Recognition of Cmr5 by a helical minibinder

A phenylalanine on a helix of Cmr5, a type III-B CRISPR-associated protein from Bacteroidota, met side chains from both the second and third helices of an 84-residue binder. All structures and binding effects described here were computed, and none was tested experimentally.

Target: MVTEEEKEEISKKVSFDFEKLKGFISENEDFVKKDASAGIFSLGVLVHLVFSMQQANLGSTPFEKKLKGLHIASRDVERIYTEAVEKINQYSYQNTYKDLREFIADKLSTHKKEIEKMSNQEISFNFVCGLELGRKFKS

Starting binder: MENMSNEELIELGRSLIEQLEEAIGADDEEFKALLKELIQVLRVMKDRLIDPGDDPDSPEYQELYKAFMSMLATYIDLVDKKNQ

Here is the predicted structure of the unmutated complex.
Amino acid sequence: MVTEEEKEEISKKVSFDFEKLKGFISENEDFVKKDASAGIFSLGVLVHLVFSMQQANLGSTPFEKKLKGLHIASRDVERIYTEAVEKINQYSYQNTYKDLREFIADKLSTHKKEIEKMSNQEISFNFVCGLELGRKFKS
Amino acid sequence: MENMSNEELIELGRSLIEQLEEAIGADDEEFKALLKELIQVLRVMKDRLIDPGDDPDSPEYQELYKAFMSMLATYIDLVDKKNQ
């Protein structure tokens, strides 16, 4: 049985401030530079939230273990997105992250050709950056 | 700034953070100017970290990466503090 205190602890761990993420991206265009990079960074943030959901609901992060040690290439981006969305749906958070999910999907589909031309190092850097800084966008 | 060594960039970024922490709450124009300088340091560090010719497993890359991530996290915190 989940207490009100446990519900509040879970809510804090899975909270997200989409307006803060959008503000960071829009105000730092010299740093972010590309919509493709913004999409990959935001995917990292989404995956961070999946890790938080798993930790809160399972006490472990099996998706994190699956991704550990991988160098991310362009072909991996769509797979990671699909798997992250599947986990969100599995935990019934599809409405909570709808705006973020749609933002990522738009950037990844609109800029697919640009992503295919990006180096693995640039893809991995943007993804890991979003993953490690995802906590900064929690409400 | 683009001709600076990694060590020089890291020291500049740290110095700017110290100045930002002193300027917050006191001088908005100085704070904004310092933020612009810090984001330019981070841009140069990012450009080096995404260069496909570098080995991401090398100690030099990892040192720059760790400094970059710490400074970027601090940048975000400083912007949050200013907006409160």

That residue, target Phe125, shared the site with Phe24, Phe31 and several charged side chains. Each variant was made by editing the best binder so far, called the incumbent.

I17V+I50S+Y65M changed two binder residues lying against target Phe125: Ile50 in helix 2, which also touched Glu122, and Tyr65 in helix 3, which hydrogen-bonded to Glu132. Binder Ile17 had no steady contact. The variant was predicted to associate far less readily than the start. Met65 kept the packing without the bond and Ser50 only grazed Phe125, while lost links to target Phe31 and Lys33 suggested a loosened helix 2.

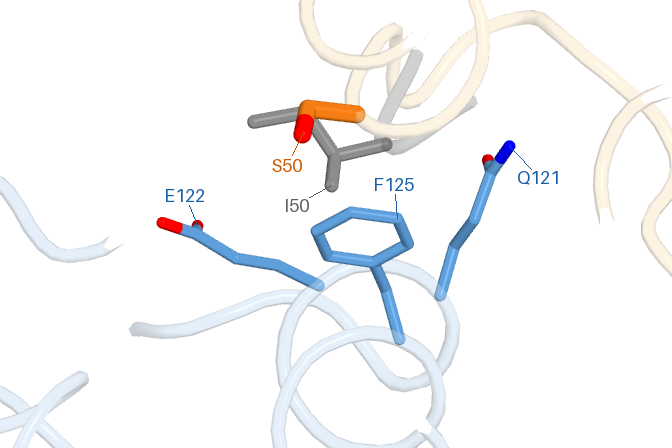
I50S beside target Gln121, Glu122 and Phe125, with the old side chain gray, the new orange and the target residues blue. Each close-up shows one of several predicted models, with close polar atoms joined by dashes; the text follows the consensus of the predictions, so the two can differ.

I50S+F68Y+N83K altered Ile50 again, along with two helix 3 residues: Phe68, which touched target Phe31 and Phe125, and the noncontacting Asn83. The modelled interface became much weaker. No reliable pose emerged to explain why.

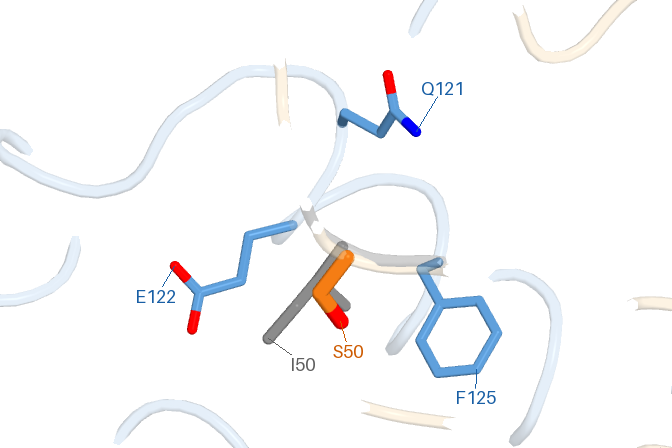
I50S near target Gln121, Glu122 and Phe125.

I39V+I50F+Y75K replaced Ile50, Ile39 (against target Asn28 and Phe31) and Tyr75 (against target Phe24 and bonded to Asn28). It was expected to finish far behind the incumbent. Its placement was too uncertain to reveal a cause.

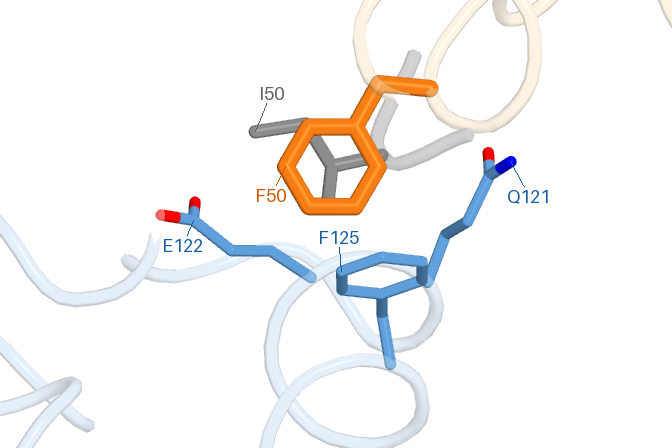
I50F near target Gln121, Glu122 and Phe125.

I50S+Y65H+F68Y changed binder residues that all rested on target Phe125. It was a much weaker predicted binder, without a dependable pose. Together, the edits may have brought too much polarity around that ring.

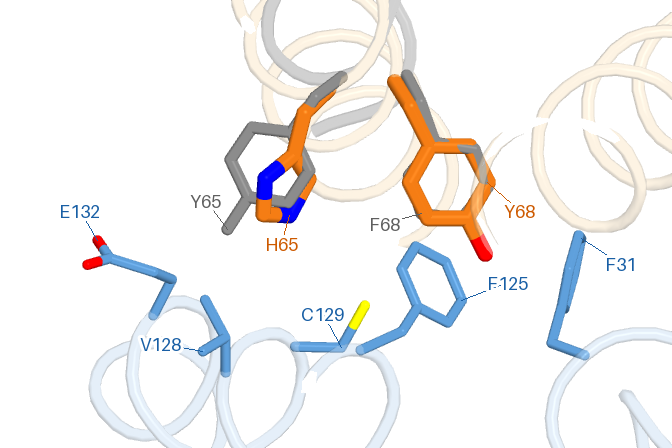
F68Y+Y65H with target Phe31, Phe125 and Glu132.

I39V+R43K+P56A shortened Ile39 and replaced Arg43, which touched target Asp30 and the like-charged Lys33, and loop residue Pro56, which brushed target Gln121. The binder was now predicted to bind less readily. Val39 and Lys43 made only glancing contacts, and the salt bridge from binder Asp47 to target Lys33 disappeared. Thinner packing along helix 2 probably contributed.

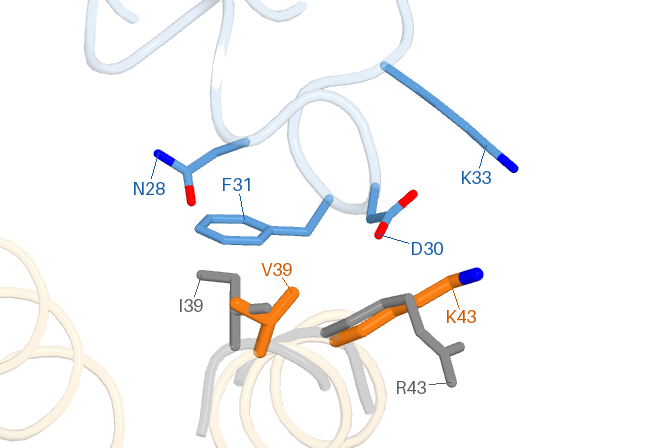
R43K+I39V with target Asn28, Asp30, Phe31 and Lys33.

R43K+F68Y+L72M revisited Arg43 and Phe68 and changed Leu72, seated against target Phe24, Phe31 and Leu133. It improved predicted binding and became the incumbent. Met72 kept those partners, Tyr68 stayed on target Phe125, and binder Lys46 gained a bond to the backbone of target Asp30. Flexible methionine may have fitted the hydrophobic patch better, although no edit was isolated.

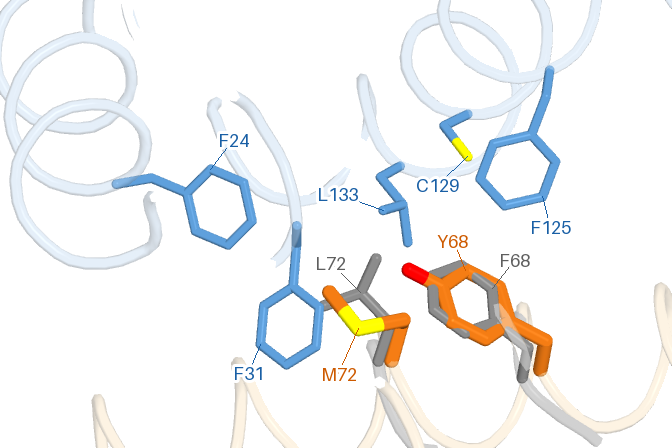
L72M+F68Y among target Phe24, Phe31, Phe125 and Leu133.

M72F+A73K+D77E changed that methionine, Ala73, which skimmed target Leu133, Arg135 and Lys136, and Asp77, which paired with Lys136. Computed association was far poorer than the incumbent's. Phe72 retained the packing and Lys73 formed a salt bridge with target Glu132, but Glu77 held nothing, and bonds to target Asn28 and Gln121 vanished. The bulkier side chains may have shifted the binder.

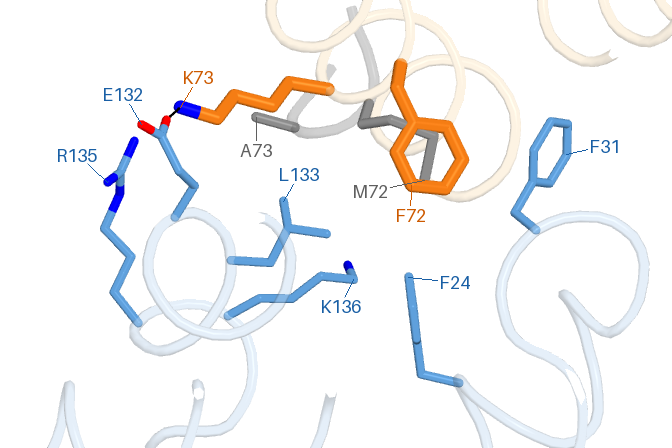
M72F+A73K with target Phe24, Phe31, Glu132 and Leu133.

L42N+L49F+K66S replaced the helix 2 leucines lying on target Phe31 and Phe125, respectively, and the noncontacting Lys66. The predicted interface weakened greatly. Phe49 preserved the old contacts, whereas Asn42 left Phe31, suggesting that a polar amide was a poor substitute for leucine beside an aromatic ring.

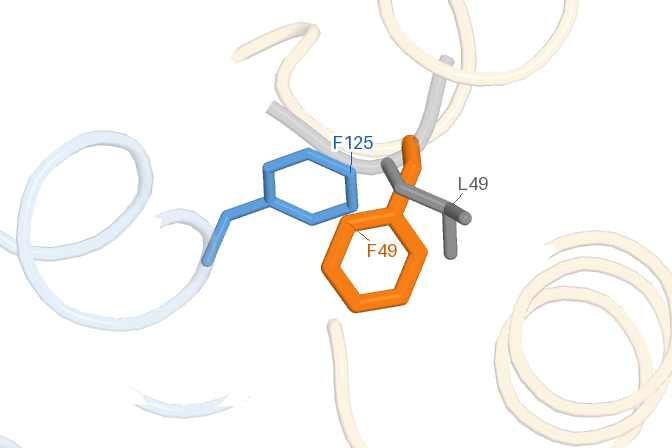
L49F beside target Phe125.

M69F+M72V+I76Y reworked helix 3 at Met72, Met69 (on target Cys129 and Glu132) and Ile76 (on target Phe24, Leu133 and Lys136). It was expected to trail the incumbent badly. No trustworthy pose resulted, so a mismatch in shape remained conjecture.

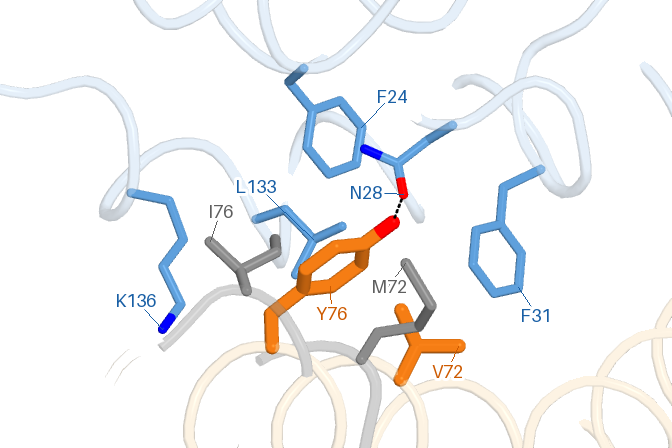
I76Y+M72V with target Phe24, Phe31, Leu133 and Lys136.

I39N+D51E+Y68F changed Ile39, on target Phe31, loop residue Asp51, grazing target Gln121, and Tyr68, on target Phe125. This was a weaker predicted binder. Phe68 regained Phe31 and Asn39 bonded to target Asn28, but binder positions 39, 42 and 75 all lost their packing on Phe31. The new contacts apparently did not repay that loss.

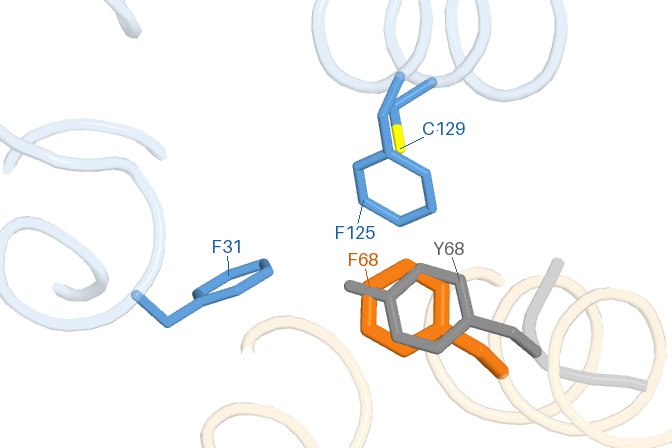
Y68F with target Phe31, Phe125 and Cys129.

M69I+D80E exchanged Met69, on target Cys129 and Glu132, and Asp80, which paired with target Lys20 near the end of helix 3. The binder was predicted to bind more readily, and both edits were kept. Ile69 additionally reached target Leu133, Glu80 preserved the salt bridge, and binder Tyr68 settled against Cys129. The branched side chain may have tightened packing, though the longer acid could also have helped.

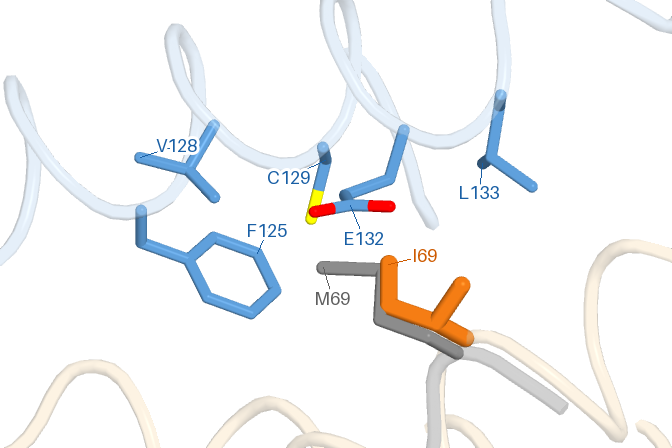
M69I with target Cys129, Glu132 and Leu133.

K46R+I50S altered two helix 2 residues touching target Phe125, of which Lys46 also bonded to the backbone of target Asp30 and Phe31. It severely impaired predicted binding. Arg46 kept those bonds, but Ser50 made only faint contact and binder Asp57 lost its bond to target His71. Poorer support around the end of helix 2 was a possible cause.

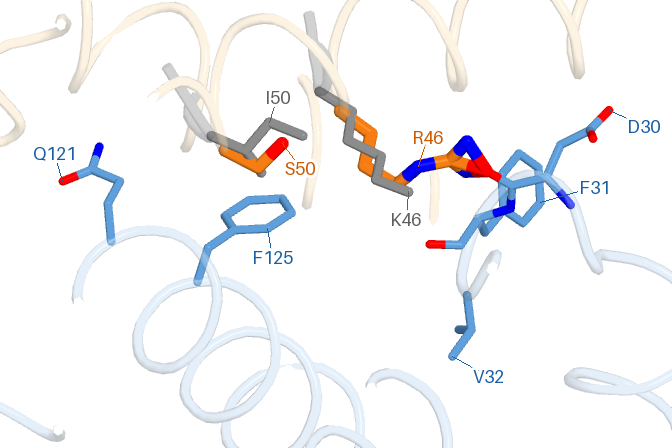
K46R+I50S with target Asp30, Phe31, Gln121 and Phe125.

K46F+L49K+E80H replaced Lys46, Leu49 (on target Phe125, its backbone bonded to Gln121) and Glu80 (paired with target Lys20). The variant was predicted to associate much less readily. The new side chains still packed against the target, but the hydrogen bonds and salt bridge at these positions were gone, which probably mattered.

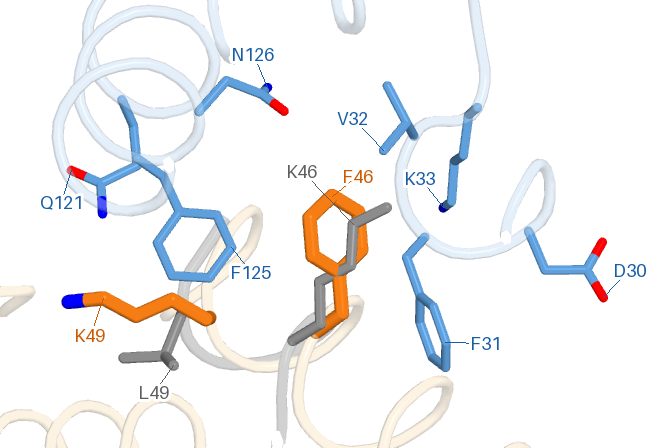
K46F+L49K with target Asp30, Phe31, Gln121 and Phe125.

I69Y+M72Y+D77T changed Ile69 and Met72, both against target Leu133, and Asp77, the partner of target Lys136. The computed interface became far weaker, and the binder could not be placed with confidence. Crowding by the rings and removal of the charge were plausible but unconfirmed causes.

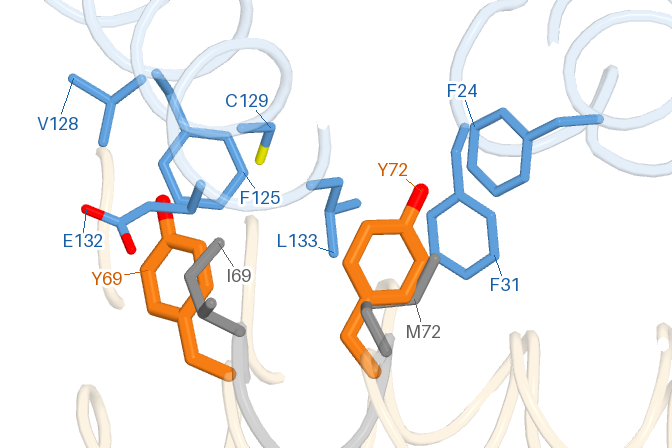
I69Y+M72Y with target Phe24, Phe31, Cys129 and Leu133.

K43H+K46R+Y61W edited Lys43, on target Asp30, the backbone-binding Lys46, and Tyr61, which brushed target Gln121 and Phe125. It was expected to fall far behind the incumbent. His43 added packing on target Phe31, but Arg46 lost its hold on that residue, and the bond to target His71 broke again. Arginine's broad tip may have suited this spot poorly.

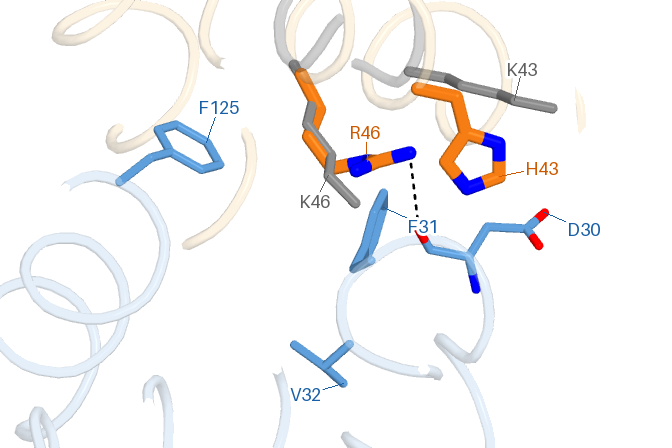
K46R+K43H with target Asp30, Phe31 and Phe125.

K46N+I50S+Y65M changed Lys46 and Ile50, both on target Phe125, and Tyr65, then on target Val128. It was a stronger predicted binder and became the incumbent. Asn46 bonded to target Lys33 and the Phe31 backbone, binder Asp47 recovered its salt bridge to Lys33, and all three new residues packed on Phe125. Because I50S and Y65M had earlier fared badly together, their effect seemed to depend on context. A short, neutral residue at 46 perhaps let helix 2 sit closer.

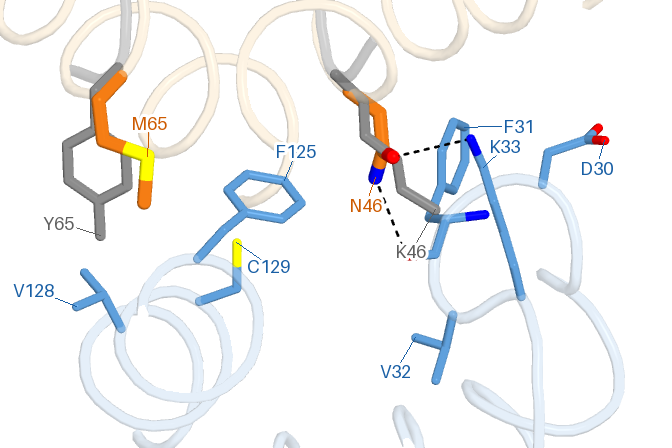
K46N+Y65M with target Phe31, Lys33, Phe125 and Val128.

This design was the best overall and was predicted to bind far better than the start. It carried R43K+K46N+I50S+Y65M+F68Y+M69I+L72M+D80E.

Final binder: MENMSNEELIELGRSLIEQLEEAIGADDEEFKALLKELIQVLKVMNDRLSDPGDDPDSPEYQELMKAYISMMATYIDLVEKKNQ

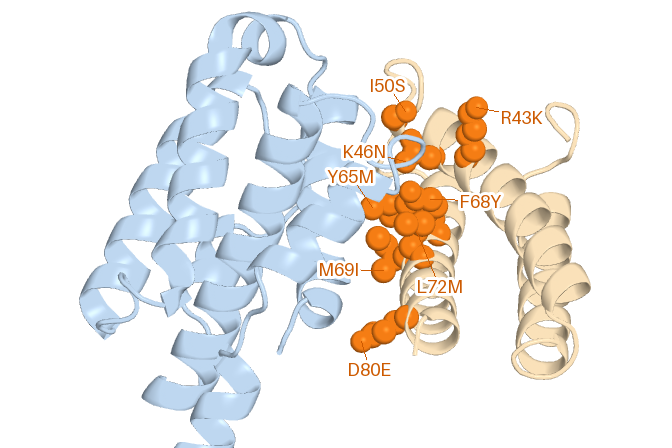
The final complex, with the target pale blue, the binder pale orange and side chains differing from the start as orange spheres.

The predictions favored a largely hydrophobic binder face over the target's phenylalanines. Binder Ile39, Leu42, Met72 and Tyr75 covered Phe31, while Leu49, Met65 and Tyr68 covered Phe125. Binder Ile69, Met72 and Ile76 spanned the patch formed by target Cys129, Leu133 and Phe24. Around this core, they favored a small hydrogen-bonding side chain at 46 and acids at 47, 77 and 80, facing target Lys33, Lys136 and Lys20, respectively.

They disfavored variants with aromatic rings at 69 or 72, asparagine at 39 or 42, or arginine or phenylalanine at 46, and serine at 50 accompanied a gain only alongside Asn46. Since every variant combined edits, these preferences applied most securely to the combinations tried.